The target is deoxyuridine 5'-triphosphate nucleotidohydrolase from Parvibaculum lavamentivorans, an enzyme that hydrolyzes dUTP. The site is a patch of strands and neighboring loops, where acidic residues lie among small nonpolar ones.

Target sequence: MNPLIDVRVQRLPHSDGLPLPRYETSGAAGMDLIAALPEGEPMVLAPGERAMVPTGLAIALPQGFEAQVRPRSGLAAKNGVTVLNSPGTVDCDYRGEVKVILINHGADAFTIERGTRIAQMVVSPVTQARFEEVETLDETARGAGGFGSTGTKGR

The starting design is a helical minibinder of 89 residues: GERERLERLKERLLRSIEAARREFAARGGGLAELVRRFAEREMERARERFDGQRFADVRAARRSVESMEKAFLEYARKFAEREARRRRQ

Predicted complex (target, then binder):
């Protein structure tokens, strides 16, 4: 079993009647987010178009955690639809509605209806950095040799 | 030229959204209001799409219009079928 933390969730009125996100298996890393569009009022996303899609949920993560809004692999593979700003970070002190910025990289229009599973949410611990300013950095074997210094095979 | 062809595609798309609205409106009732709001929103988005001139070329714009027209028509028919089923119950 993956460890669990408590995340408070507020249902906004337009989410009424939709299921809350849940893990589909005990090993799942994320929970599907569901479009909270009005009944009978879909959003048709043209090729190349982006849109902000409401989930009707606001969450309160405990200190030290973030939520990431990530694409669903099925939408990406089948439709070319992904989350534009993936991973979309939700800070622990954000109390606004979680919205998903979808983009259609596919060749066909994609229709989003109330109840469509549009993204997944992954809850993850996060560490803040405190900078310690120095005049120079220690040397390493890699040094300043980024950008594929270890070649194109693997890491 | 290319601007003129893009303008014609824009107008074609707006007409297709309106055609979908009319197909639904014949059903009456609350369905007509839902379709009206949908059509108004999609017309505004269509105008923004074309006013922004974000297409790689006219062929890409044409394919986008064709795909959108199909999506609007398919949704219109799907919604009409749902409504007919509800009336039988």
């Amino acid at each position: 079993m993956n460890p669990l933390i408590d995340v408070r969730v507020q249902r906004l009125p337009h989410s009424d009647g939709l299921p809350l996100p849940r893990y589909e298996t005990s090993g799942a890393a994320g929970m599907d987010l569901i479009a909270a569009l009005p009944e009978g009022e879909p959003m048709v996303l043209a090729p190349g178009e982006r849109a902000m899609v409401p989930t009707g949920l606001a969450i309160a993560l405990p200190q030290g955690f973030e939520a990431q809004v990530r694409p669903r692999s099925g939408l990406a593979a089948k439709n070319g639809v992904t989350v534009l700003n993936s991973p979309g970070t939700v800070d622990c002190d954000y109390r606004g509605e979680v919205k998903v910025i979808l983009i259609n990289h596919g060749a066909d229009a994609f229709t989003i209806e109330r109840g469509t599973r549009i993204a997944q949410m992954v809850v993850s611990p996060v560490t803040q950095a405190r900078f310690e300013e120095v005049e120079t950095l220690d040397e390493t074997a890699r040094g300043a040799g980024g950008f594929g210094s270890t070649g194109t095979k693997g890491r | 030229g290319e601007r003129e062809r893009l303008e014609r595609l824009k107008e074609r798309l707006l007409r297709s959204i309106e055609a979908a609205r009319r197909e639904f409106a014949a059903r009456g009732g609350g369905l007509a209001e839902l379709v009206r709001r949908f059509a108004e929103r999609e017309m505004e988005r269509a105008r923004e799409r074309f006013d922004g001139q974000r297409f790689a070329d006219v062929r890409a714009a044409r394919r986008s219009v064709e795909s959108m027209e199909k999506a609007f028509l398919e949704y219109a028919r799907k919604f009409a079928e749902r409504e007919a089923r509800r009336r039988r119950q």

Nothing here comes from an experiment, and all structures and effects on binding are computed predictions. At the start, the binder's second and third helices face the target's stretch from G40 to E49, and the third also reaches the stretch from A107 to E113. Each design is made from, and compared with, the best one so far, called the parent sequence.

## Design 1: R49W

R49W, on the binder's second helix, is predicted to stabilize the complex greatly. The arginine rests against target A46 and forms a salt bridge with target E49. Tryptophan gives up that charge pair, but lies against both residues and hydrogen bonds to the backbone of target P47.

Elsewhere, binder Q53 gains a hydrogen bond to the same backbone and binder L34 meets target G40, while binder R82 loses its salt bridge to target E113. A broad ring with a hydrogen bond donor appears to suit this spot better than a flexible charged chain. This design becomes the parent sequence.

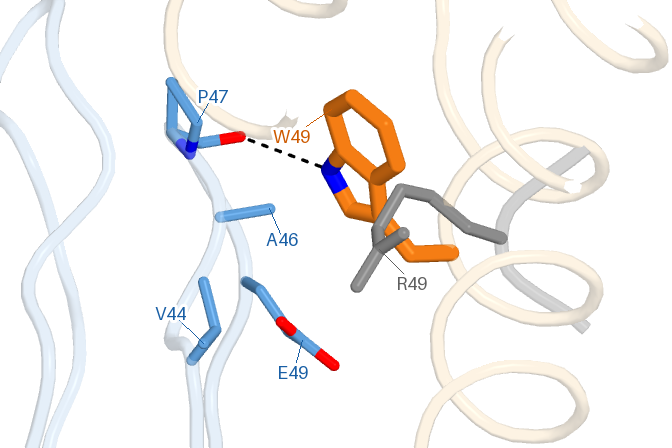
R49W beside target V44, A46, P47 and E49, with the old side chain in gray, the new one in orange and target residues in blue. In every panel, a dashed line is a polar contact in that particular model; the text goes by what most predictions agree on, which may be fewer bonds.

## Design 2: R45H

One turn earlier on the helix, R45H is predicted to destabilize the complex. Arginine touches target M43, hydrogen bonds to the backbone of target V44 and pairs with the charge of target E49. Histidine still contacts V44 and hydrogen bonds to E49, but the backbone bond and salt bridge are gone. Binder L34 and R37 also lose their hold on target E41. Histidine is probably too short and too weakly charged to replace arginine, so R45 stays.

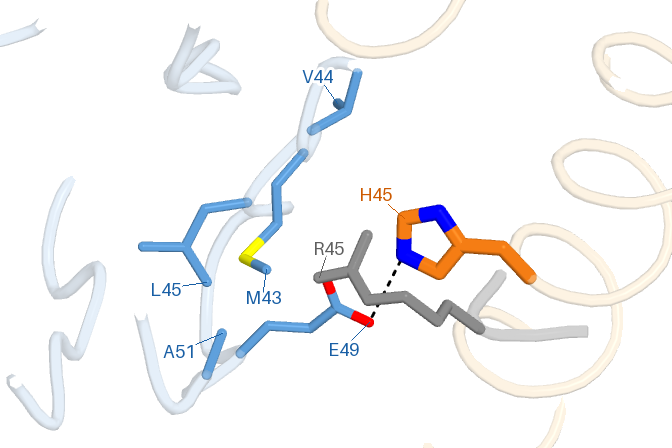
R45H with target M43, V44 and E49.

## Design 3: S67N

On the third helix, S67N is predicted to destabilize the complex severely. The serine sits against target D108 and hydrogen bonds to the backbone of target A109. With asparagine, the binder cannot be placed reliably, so its contacts are unknown. The larger amide may not fit so close to the loop. The parent sequence is unchanged.

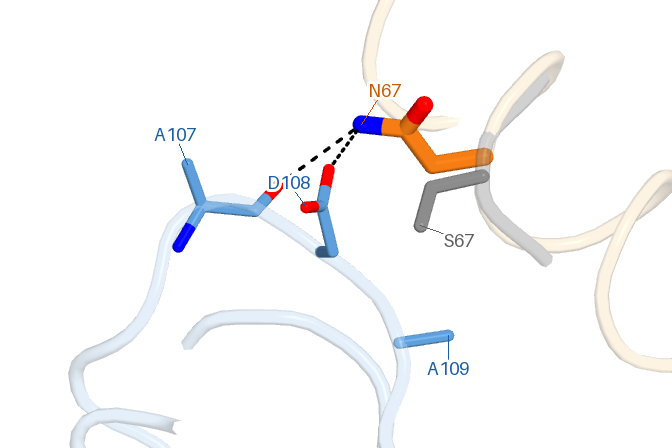
S67N next to target A107, D108 and A109.

## Design 4: R41K and R45G

Together, R41K and R45G on the second helix are predicted to be strongly destabilizing. In the parent sequence, binder R41 forms a salt bridge with target E41, and binder R45 engages target M43, V44 and E49. The variant has no dependable bound arrangement. Lysine keeps its charge, whereas glycine removes a whole side chain and tends to weaken helices. That makes R45G a plausible cause, though this design cannot separate the two. Neither is kept.

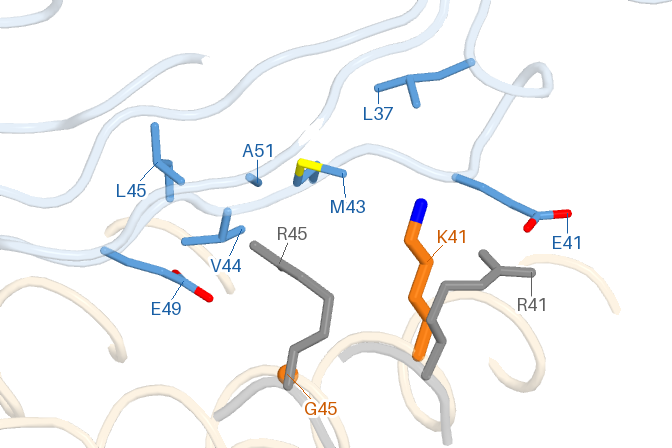
R41K and R45G, overlaid on the earlier design's pose, near target E41, M43, V44 and E49.

## Design 5: S67K

S67K is predicted to destabilize the complex by a large margin. Lysine might seem a natural partner for target D108, but no trustworthy placement emerges to support such a pair. As with asparagine, the likely difficulty is size, since serine is small enough to approach the backbone of target A109 closely. Serine remains.

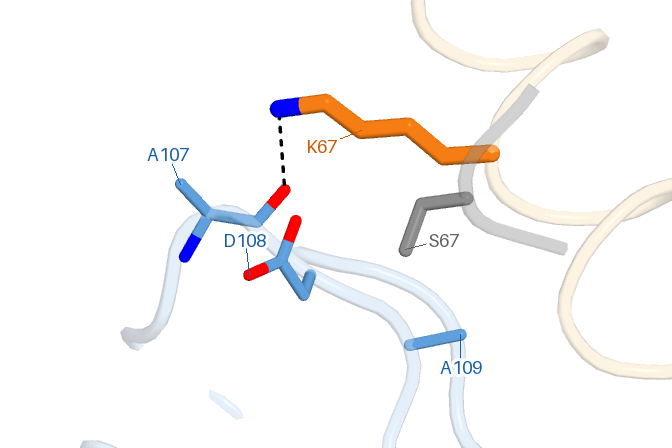
S67K alongside target A107, D108 and A109.

## Design 6: A71G

The third-helix substitution A71G is predicted to destabilize the complex sharply. Alanine only grazes target V44, A109 and T111, and glycine retains just the faint contact with T111. Such light contacts hardly explain so large an effect. The methyl group may fill a small gap, or glycine may loosen the helix. The parent sequence keeps A71.

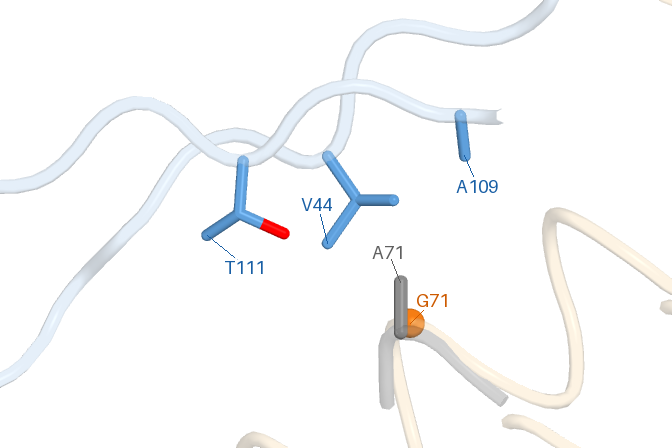
A71G facing target V44, A109 and T111.

## Design 7: L34H, F38H and S67T

Combining L34H and F38H on the second helix with S67T on the third is predicted to destabilize the complex greatly. Binder L34 and F38 normally cover the target loop from G40 to P42, while binder S67 bonds to the backbone of target A109. The variant's position is too uncertain to interpret. The histidines add polarity and threonine adds a branch, and any of these could contribute. All three are dropped.

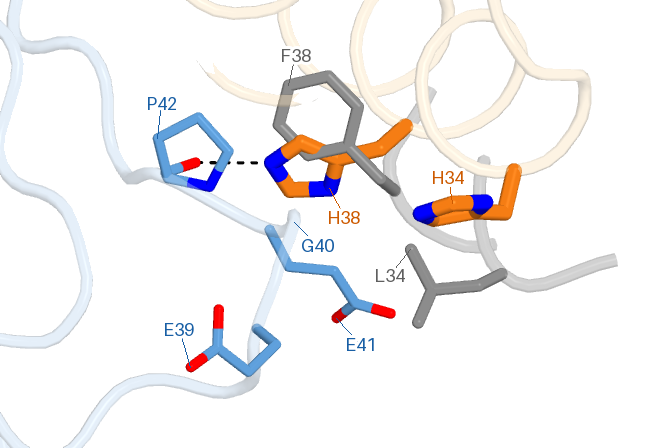
L34H and F38H by target E39, G40, E41 and P42.

## Design 8: F38L

Made alone, F38L brings a large predicted destabilization of the complex. Phenylalanine lies against target E41 and P42, but leucine finds no lasting contact. Binder L34 and R37 also let go of that loop, while binder R63 and S64 pick up contacts with target A107. This pattern suggests that the binder shifts away from the E41 loop, despite the apparently conservative substitution. The parent sequence stands.

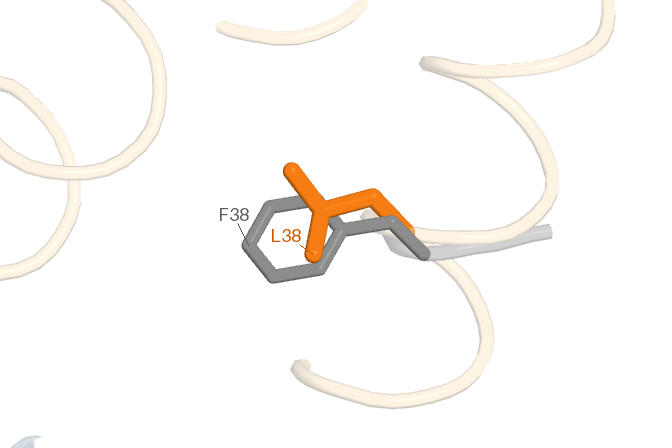
F38L with the old binder overlaid on the new pose and no target residue near enough to draw.

## Design 9: F72L and Y75W

The third-helix pair F72L and Y75W is predicted to destabilize the complex markedly. Binder F72 presses on target V44, which leucine only brushes. Tryptophan preserves the contact of binder Y75 with target P42, but lacks the tyrosine's hydrogen bond to the backbone of target G40. Binder E42 and Q53 lose their bonds to the target backbone too. Both looser packing and lost hydrogen bonds could matter, and neither substitution goes forward.

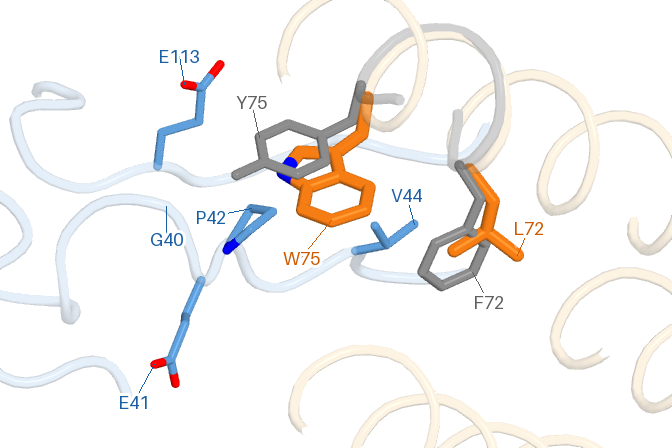
F72L and Y75W with target G40, P42 and V44.

## Design 10: L34R and F38A

On the second helix, L34R with F38A is predicted to stabilize the complex. Where leucine simply touches target G40 and E41, arginine forms a salt bridge with E41 and a hydrogen bond to the backbone of target E39. Alanine keeps contact with E41 but gives up target P42. Binder R37 loses its salt bridge to E41, binder F79 reaches E39, and binder R82 pairs with target E113.

A ring at binder position 38 is therefore not essential in every setting. The new arginine may secure the acidic loop well enough to compensate, although neither substitution is tested alone. Both enter the parent sequence.

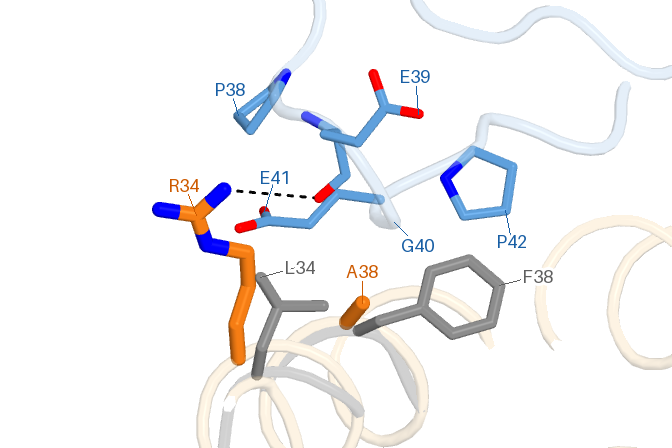
L34R and F38A along target E39, G40, E41 and P42.

## Design 11: E42Q

E42Q, in the middle of the second helix, is predicted to destabilize the complex. Glutamate and glutamine both hydrogen bond to the backbone of target V44, so the contacts do not explain the difference. The parent sequence retains its glutamate.

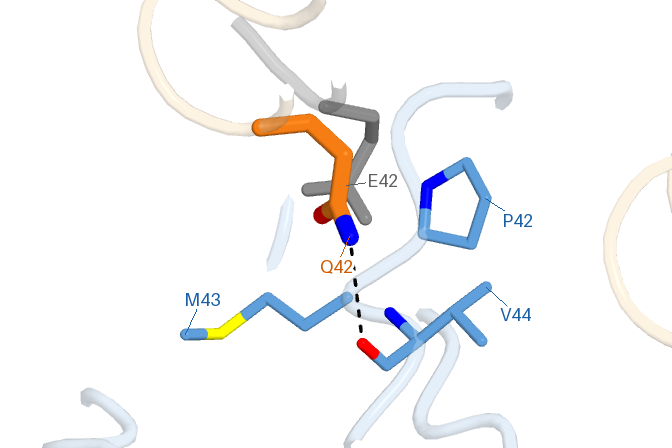
E42Q beside target P42, M43 and V44.

## Design 12: F79S

F79S, late in the third helix, is predicted to destabilize the complex severely. The phenylalanine covers target E39 and G40, and with serine no reliable binding geometry is found. Glycine leaves the target backbone exposed, and a flat ring probably covers it in a way that a small polar group cannot. F79 is retained.

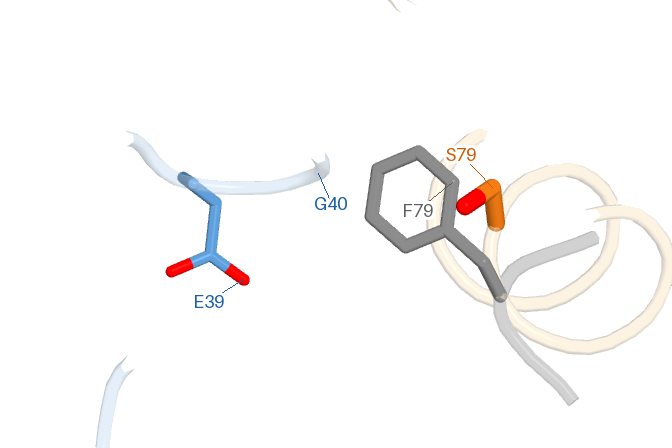
F79S near target E39 and G40.

## Design 13: A20I, A38F and E42Q

A20I on the first helix, joined by A38F and E42Q on the second, is predicted to stabilize the complex. Binder position 20 makes no persistent target contact with either side chain. The restored F38 lies on target P42 and V44, whereas alanine touches target E41. Binder Q42 keeps the backbone hydrogen bond to V44 and now also leans against that residue. The salt bridge to E41 passes from binder R34 back to R37, and binder M68 and Y75 lose packing against target A109 and G40, respectively.

Since E42Q alone is unfavorable, its companions either outweigh it or change its effect. Fuller coverage of V44 is one possible explanation, but no single substitution can take the credit. All three are carried forward.

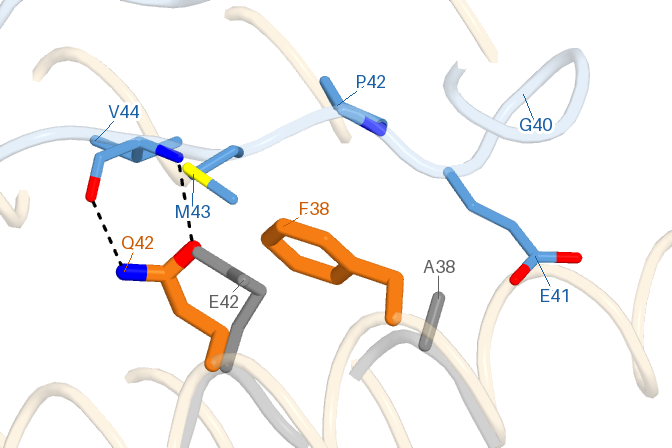
A38F and E42Q with target E41, P42, M43 and V44.

## Design 14: M68F

In the third helix, M68F is predicted to destabilize the complex strongly. Both side chains contact target V44 and A46, so a change of partners does not account for the result. Flexible methionine may follow this surface more closely than a rigid ring can. M68 stays.

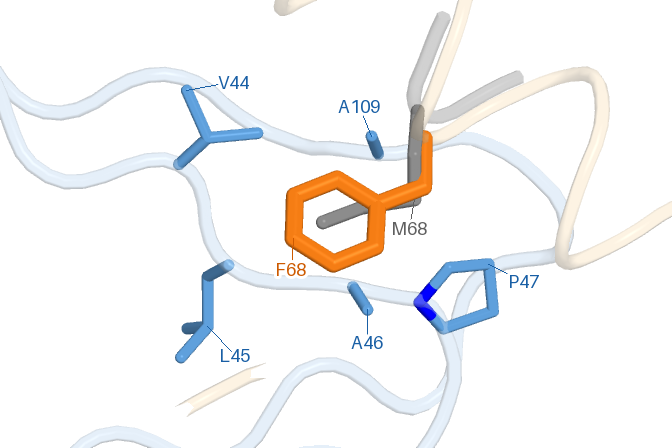
M68F among target V44, A46, P47 and A109.

## Design 15: R82L

R82L, toward the end of the third helix, is predicted to leave the stability of the complex essentially unchanged. In this parent sequence the arginine only skims target E39, and leucine makes no consistent contact. The position seems peripheral, and the substitution is not adopted.

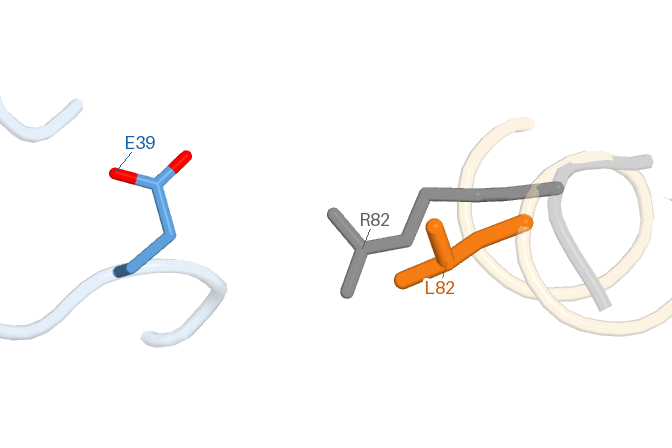
R82L near target E39.

## The resulting binder

The best design overall is design 13: GERERLERLKERLLRSIEAIRREFAARGGGLAERVRRFAERQMERAREWFDGQRFADVRAARRSVESMEKAFLEYARKFAEREARRRRQ

It differs from the start by A20I, L34R, E42Q and R49W, with position 38 back at phenylalanine. Its complex is predicted to be much more stable than the starting one, and its interface is modelled with confidence.

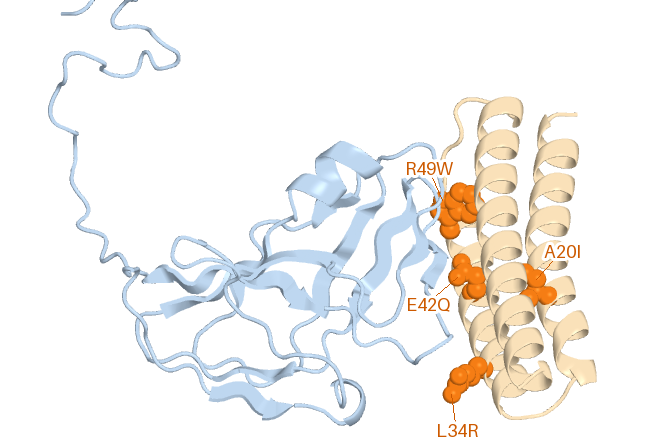
The whole final complex, with the target in pale blue, the binder in pale orange and side chains that differ from the start as orange spheres.

## What this target asks of a binder

The predictions favor a nonpolar center, with binder F38, M68, A71 and F72 gathered around target V44. Aromatic residues flank it: binder W49, the only single substitution predicted to help, covers target A46, and binder Y75 covers target P42. They also favor hydrogen bonds to the target backbone, supplied by binder Q42, R45, W49, S67 and Y75. Long, positively charged side chains meet the acidic surroundings, with binder R34, R37 and R41 at target E41, binder R45 at target E49, and binder K78 at target E113.

On the binder, the predictions argue against enlarging S67, shortening R45, or placing glycine at 71, phenylalanine at 68 or serine at 79. Leucine at 38 and the pair F72L and Y75W also fare poorly. Choices at positions 34, 38 and 42 appear to depend on their neighbors and are best judged in combination.